Scientist: The target is an HPr family phosphocarrier protein. Its site is a patch of leucines spread over helices and neighbouring loops, edged by arginine and serine, and the design facing it is an 88-residue minibinder.

The target sequence is: MSSPEPVAVEVVVEHEHGLHLRPAARFVRLAARYGALVEVENVTRGTGRRANARSLLEVTALGVDGGHVVRLTGSGPEAATAVDALAALIRSGFAEPGER

The starting binder is: SEEEEMEEEGLQGEPMSEEDIELIKQIIKEAKELIDRKAREGLTRKVKRAIRLFRALLRFYRKYVHKGMSSEFAQRILNRIKSILESQ

A model of the two together, with the target as the first chain:
């Protein structure tokens, strides 16, 4: 059985604290709203580790610092929507709607 | 002792805010669930080592969570536990 390629996006985490505790919490909370499996990989560190985007433990363990590139890979229902939303959160500096 | 070594490392860095404490609690819960799952698969030497380290972290957390424990130290220990459990 073949399946289509996963949806994947690479994005620079420009936030000065990267995906540390508080930004990671916002990231994980958003990921949990979608029915897709999204995995995160720290491309800059190059370890090959993949974190489930719904796991605060796994995401924080990636060691994503500011300026690092991450890869988001989505599969399942809502994969494109979930990856797009998470990438947008990263690009906004982890701002929630209405934060100014 | 191991406890003295944790005290030397764990109080170096920025103390946790109330928000940080809530988030570290969540990570601790996830780590416990991972440990429990791995233990059901078998009590290997790696799982026993992870359990011992997790219990040491919990003793440190109980003693110091409001007395200068740093979130960075907590995260390092939790990451080490995950790494031990997922190594081959």

How do they meet?

Colleague: Nothing here is measured; every structure and every effect on binding is a model's prediction. The binder's second helix lays L23, I24, Q26 and I27 across target L21, L56 and L57. At one end, binder S17, E19 and D20 engage target R22; at the other, binder E30 sits by target S55. The fourth helix adds Q75, N79 and K82. This design is our first reference, and any variant that beats the reference replaces it.

Scientist: Take D20→N + Q26→M. Binder D20 touches target L21 and forms a salt bridge with R22, while Q26 rests on target L56. Claim: this variant is a better binder than the reference. Agree or disagree?

Colleague: Disagree; it is predicted to bind far worse. The variant cannot be placed reliably on the target. Removing the charge facing R22 is a plausible cause, but the swaps cannot be separated.

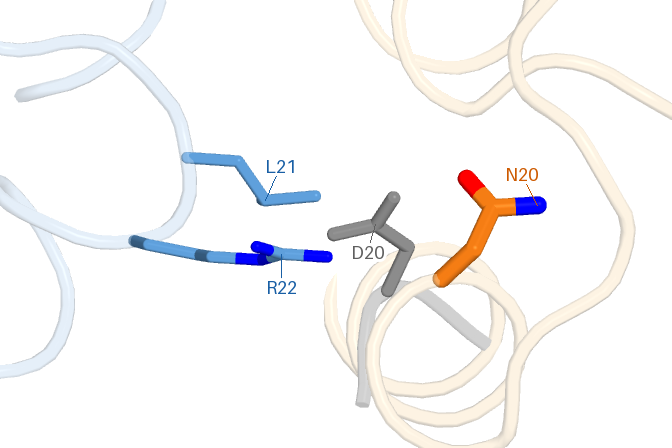
D20→N near target L21 and R22, overlaid on the reference pose, with the old side chain gray, the new one orange and target residues blue. The close-ups each come from a single predicted structure, whose polar contacts are dashed; some don't hold up in repeat predictions, and the text doesn't count them.

Scientist: Binder I27 lies against target L56 and L57. Does I27→M compromise binding?

Colleague: No, it's a predicted improvement and becomes the reference. Methionine keeps those leucines and reaches target T60, while binder Q75 gains a hydrogen bond to the backbone of target L21. A hydrophobic chain without isoleucine's branch near the backbone may let the helices settle better.

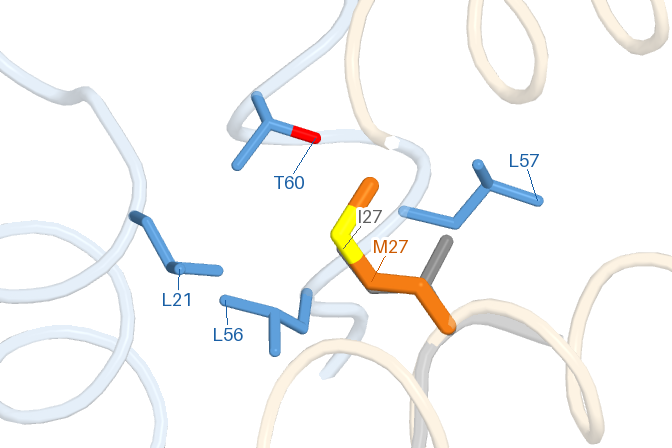
I27→M with target L21, L56, L57 and T60.

Scientist: Binder E30 hydrogen-bonds to target S55 and the backbone of L56 and L57; its neighbour A31 only grazes L57. Label E30→D + A31→K as gain, loss or neutral.

Colleague: A large predicted loss. The binder sits differently, and neither new residue holds a contact. Aspartate may be too short for those bonds, though lysine could also suit the leucine surface poorly.

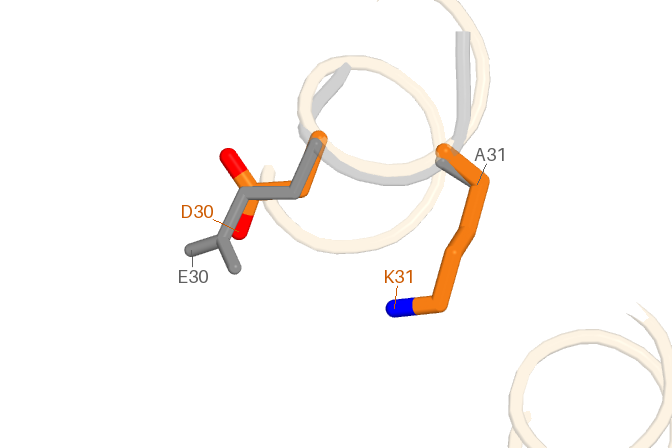
E30→D + A31→K, with the reference overlaid on the variant's pose.

Scientist: Binder M27 spans target L56, L57 and T60. Does M27→L weaken or strengthen binding?

Colleague: Neither; predicted binding is about steady, so methionine stays. Leucine covers L56 and L57 but misses T60, which binder Q75 and N79 pick up. Reaching T60 from this position seems optional.

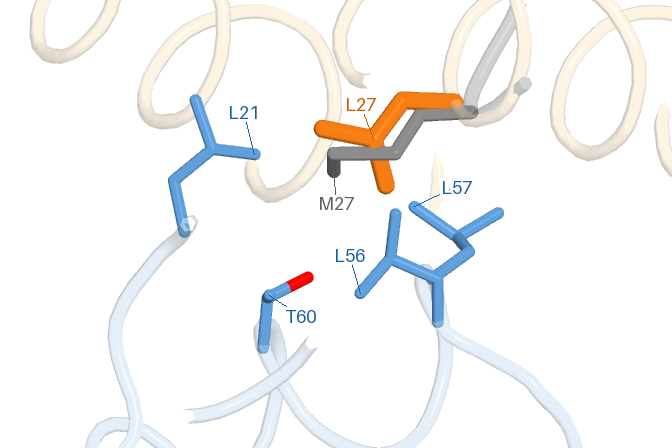
M27→L with target L21, L56, L57 and T60.

Scientist: Binder Q75 leans on target L21 and bonds to its backbone. What is your best estimate: does Q75→N strengthen, weaken or preserve binding?

Colleague: Weakens, by this estimate. Asparagine leaves L21 and hydrogen-bonds to target T60. It carries the same amide on a shorter stem, which probably cannot reach the original partner.

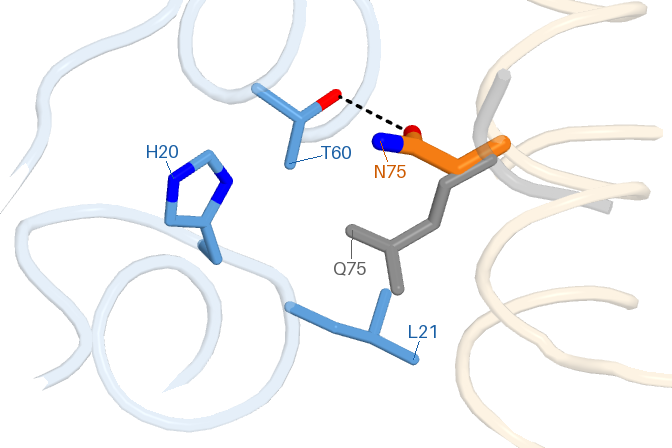
Q75→N with target H20, L21 and T60.

Scientist: Binder E19 now only brushes target R22, while E30 holds the target's S55 to L57 stretch. Is E19→M + E30→P likely to be harmful?

Colleague: Yes, it is predicted to be very harmful. The pose changes, and neither replacement has a lasting contact. Proline lacks glutamate's hydrogen-bonding group and may distort the helix, although E19→M could contribute.

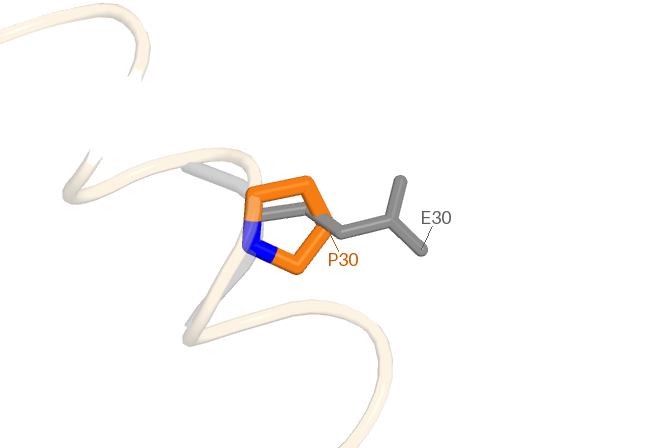
E30→P, with the reference overlaid on the variant's pose.

Scientist: Binder D20 meets target L21 and R22, and M27 covers target L56, L57 and T60. Claim: D20→E + M27→E binds better than the reference. Agree or disagree?

Colleague: Disagree; modelled binding is far worse. The binder shifts, leaving both glutamates without steady partners. Burying a charge against leucines is probably costly, but this pair does not isolate that effect.

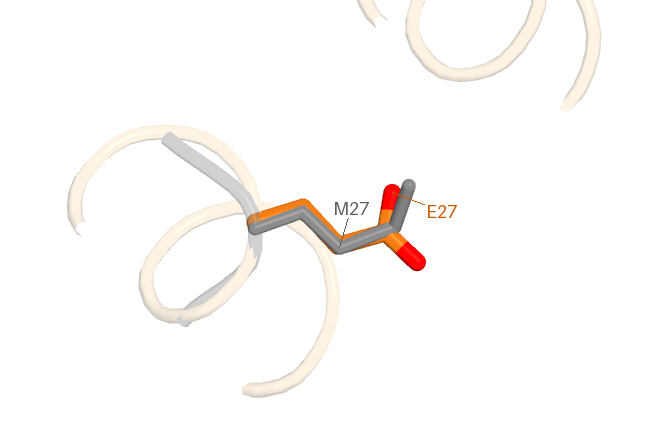
M27→E, with the reference overlaid on the variant's pose.

Scientist: Binder A31 and L78, on the second and fourth helices, each skim target L57. Does A31→I + L78→M compromise binding?

Colleague: Yes, the prediction says it does. Isoleucine presses against L57 and methionine stays marginal, but binder Q75 loses its backbone bond to target L21. The added bulk may nudge the helices out of place.

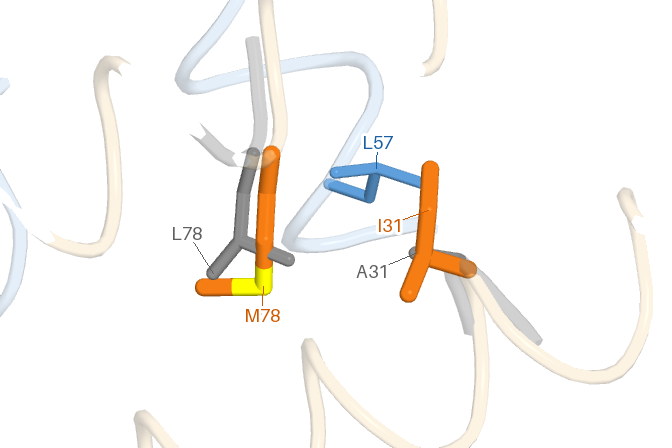
A31→I + L78→M with target L57.

Scientist: Binder E19 hardly meets target R22, whereas D20 pairs with it and touches L21. Is E19→Q + D20→E a gain, a loss or neutral?

Colleague: A predicted loss. Q19 has no stable contact, yet E20 keeps the salt bridge and lies against L21 and R22. The contacts don't clearly explain it; less negative charge near the arginine is one possibility.

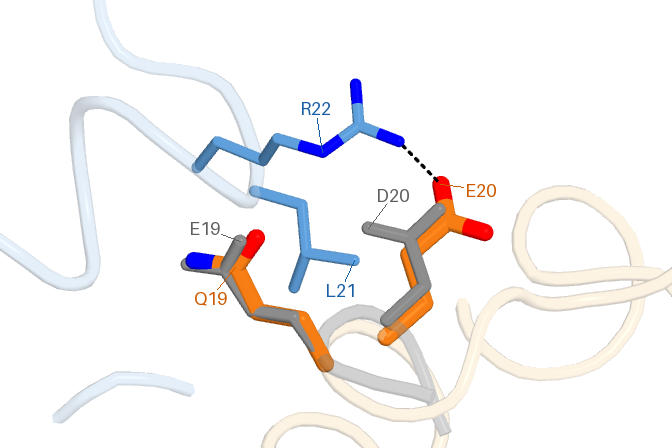
E19→Q + D20→E with target L21 and R22.

Scientist: Binder L23 nestles among target L21, R22, A25 and L56, and K82 touches target E58 and A61. Does L23→V + K82→Y weaken or strengthen binding?

Colleague: It strengthens predicted binding, and both swaps join M27 in the reference. Valine touches only L21, while tyrosine covers target L57, E58 and A61. Binder E19 gains salt bridges to target R22 and R26, though D20 and I24 leave L21. A smaller residue at one end and a broad ring at the other may seat the binder better, but neither earns the credit alone.

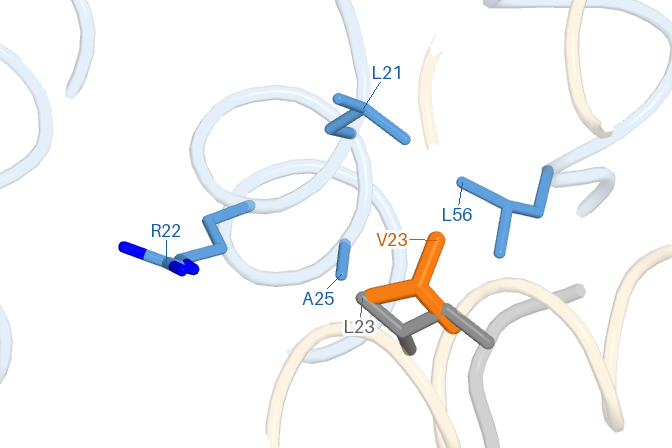
L23→V with target L21, R22, A25 and L56.

Scientist: Binder E72, on the fourth helix, now rests on target L21. What is your best estimate for E72→Q?

Colleague: It preserves binding, by this estimate, and E72 stays. Glutamine makes the same contact, suggesting that the charge matters little here.

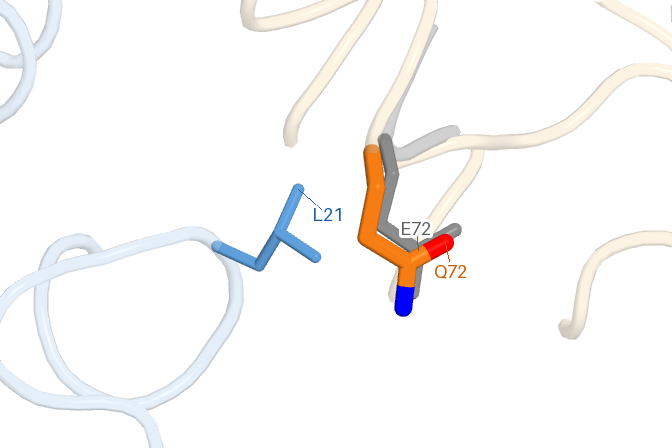
E72→Q with target L21.

Scientist: Binder E30 both lies against and hydrogen-bonds to target S55, L56 and L57. Is E30→M likely to be harmful?

Colleague: Yes, the expected harm is large. Methionine touches the same residues without the hydrogen bonds, and binder S17 loses its bond to target R22. Filling the space seems insufficient. Backbone NH groups are exposed where a helix begins, as the target's does here, and a carboxylate suits them well.

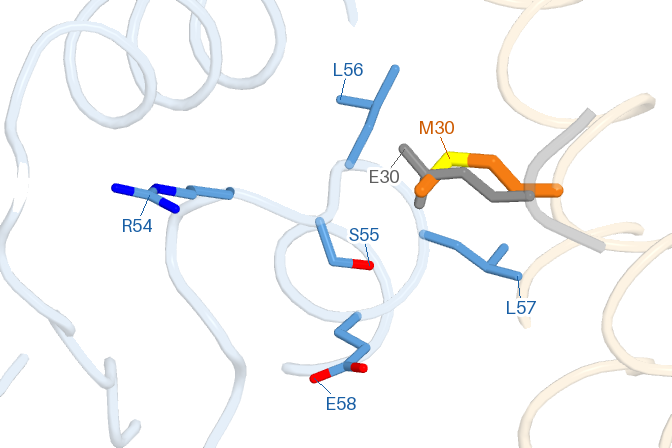
E30→M with target R54, S55, L56, L57 and E58.

Scientist: Binder M27 still contacts target L56, L57 and T60. Claim: going back with M27→I beats the current reference. Agree or disagree?

Colleague: Disagree; it is computed to bind worse. Isoleucine keeps the leucines but not T60. Binder S71 and E72 leave target L21, and Q75 loses its backbone bond there. Since leucine at this position misses T60 without penalty, isoleucine's shape and its effect on seating are the likelier problem.

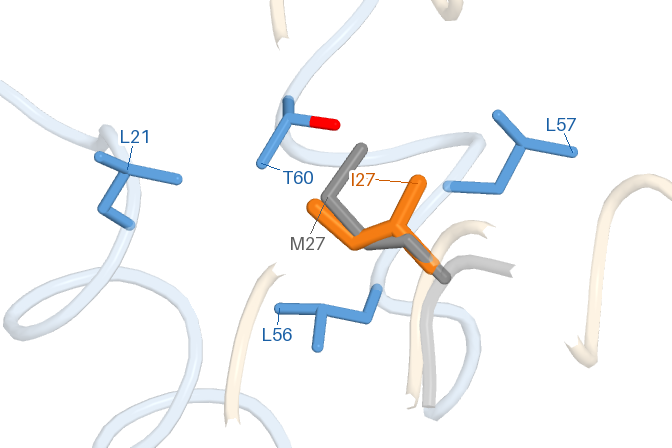
M27→I with target L21, L56, L57 and T60.

Scientist: Return to binder E30, with its bonds to target S55 and the adjoining backbone. Does E30→Y compromise binding?

Colleague: Yes, severely in the prediction. The ring meets target L56 and L57 but forms none of those bonds. Binder S17 also lets go of target R22, and M27 of L57. A bulky phenol apparently cannot stand in for the carboxylate.

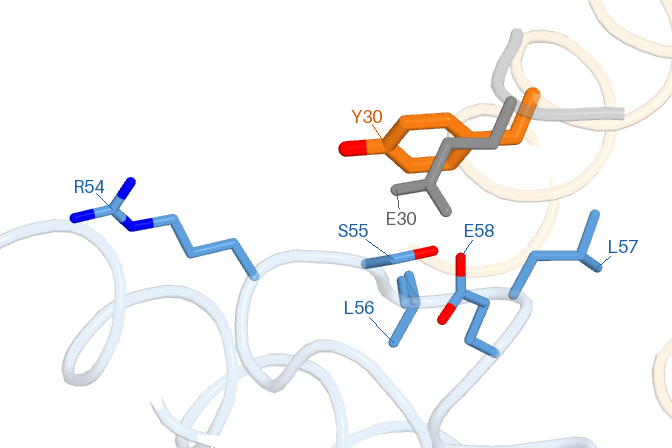
E30→Y with target R54, S55, L56, L57 and E58.

Scientist: Binder E72 touches target L21, while N79 hydrogen-bonds to target T60 and sits against it and A61. Label E72→F + N79→F as gain, loss or neutral.

Colleague: A large computed loss. F72 finds no steady partner, F79 keeps only A61, and binder Q75 slips off T60. Losing the polar fit at T60 may matter, though either ring could be responsible.

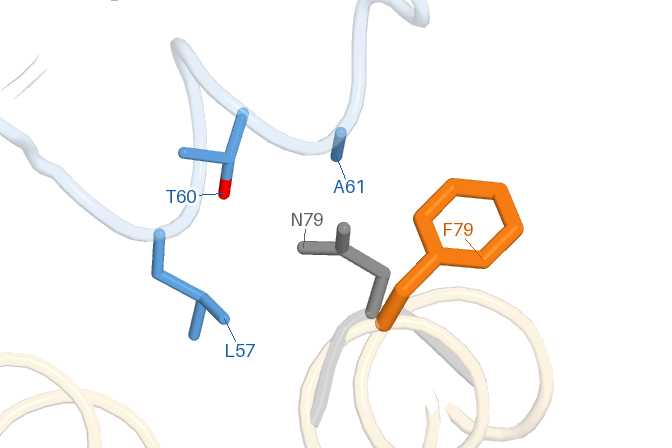
N79→F with target L57, T60 and A61.

Scientist: Binder S71, on the fourth helix, borders target L21. Does S71→R weaken or strengthen binding?

Colleague: It weakens modelled binding. Arginine still touches L21 but brings a positive charge near target R22, so repulsion is a likely cause. Binder E72 also loses its L21 contact.

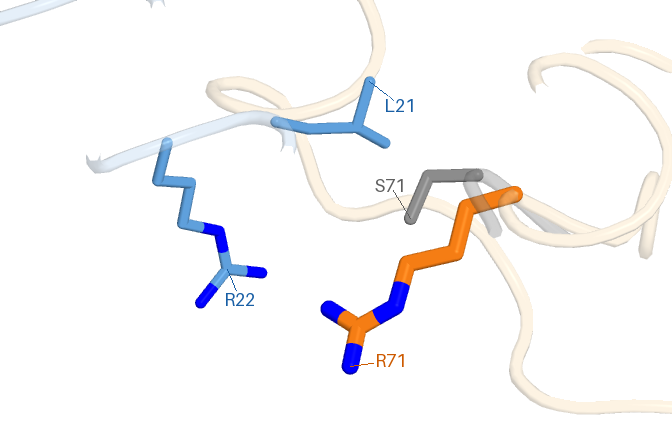
S71→R with target L21 and R22.

Scientist: Could you estimate whether M27→Q, at the binder position covering target L56, L57 and T60, strengthens, weakens or preserves binding?

Colleague: It weakens it greatly, by this estimate. Glutamine keeps L56 and hydrogen-bonds to T60, but gives up L57. That bond probably cannot repay the cost of putting a polar amide on a hydrophobic surface.

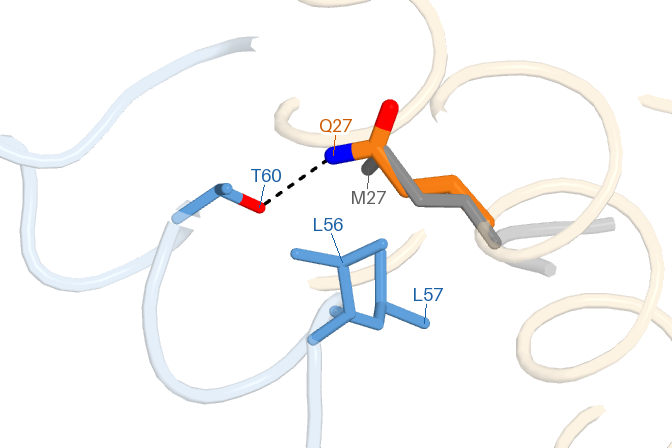
M27→Q with target L56, L57 and T60.

Scientist: Is S71→A, where the binder's serine meets target L21, likely to be harmful?

Colleague: No, it is predicted to be about neutral, so serine stays. Alanine retains the contact, suggesting the hydroxyl is dispensable. Binder E19 loses its salt bridge to target R22 without evident cost.

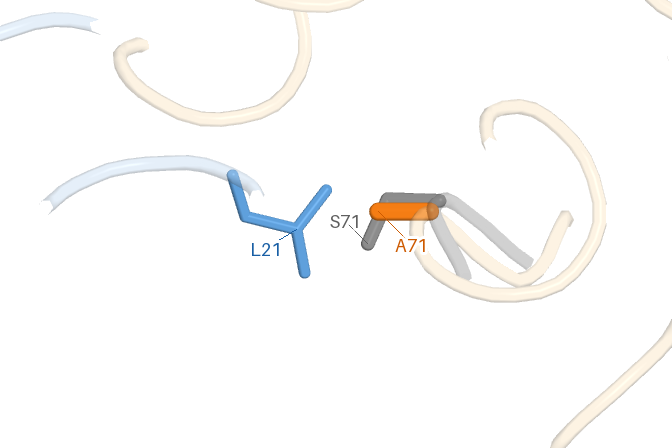
S71→A with target L21.

Scientist: Binder Q75 now hydrogen-bonds to target H20 and the L21 backbone and touches T60; L78 just grazes target L57. Claim: Q75→F + L78→E is a better binder. Agree or disagree?

Colleague: Disagree; predicted binding is far worse. Phenylalanine lies against H20 and L21 without hydrogen bonds. E78 bonds to H20, but binder S71 and E72 leave L21. Losing glutamine's bonds plausibly hurts, though the new charge may too.

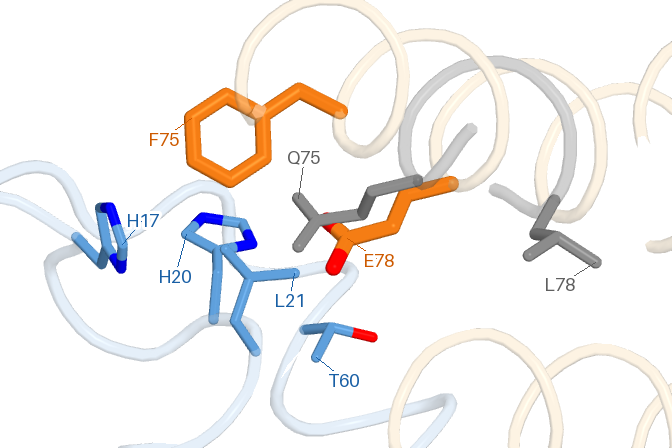
Q75→F + L78→E with target H17, H20, L21 and T60, the reference overlaid on the variant's pose.

Scientist: Which design comes out best overall?

Colleague: The one carrying L23→V + I27→M + K82→Y. It is predicted to bind far better than the start, with a confidently modelled interface.

Its sequence is: SEEEEMEEEGLQGEPMSEEDIEVIKQMIKEAKELIDRKAREGLTRKVKRAIRLFRALLRFYRKYVHKGMSSEFAQRILNRIYSILESQ

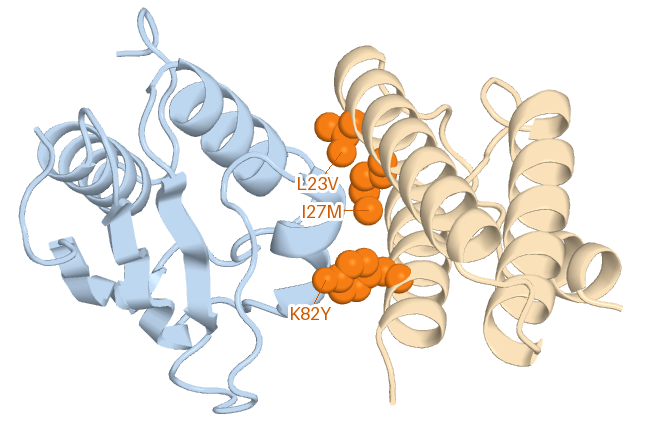
The final complex, with the target pale blue, the binder pale orange and side chains that differ from the start as orange spheres.

Scientist: What does this target want from a binder?

Colleague: The predictions favor a hydrophobic centre held between well-placed polar groups. Binder position 30 wants glutamate, bonding to target S55 and the backbone of L56 and L57. Position 27 wants methionine or leucine over those leucines, with isoleucine less suitable. Position 75 favors glutamine, long enough to reach the backbone of target L21.

Around these, the favored design sets acidic residues at 19 and 20 toward the target's arginines and asparagine at 79 against T60, and combines valine at 23 with tyrosine at 82. The evidence for each of these comes only from paired swaps. The edge near target L21 is more forgiving, accepting alanine at 71 or glutamine at 72.

The predictions argue against a polar residue at 27, positive charge near target R22, and trading the hydrogen bonds of binder E30 for hydrophobic contact alone. Less certainly, they also disfavor phenylalanines at 72, 75 and 79, and extra bulk at 31.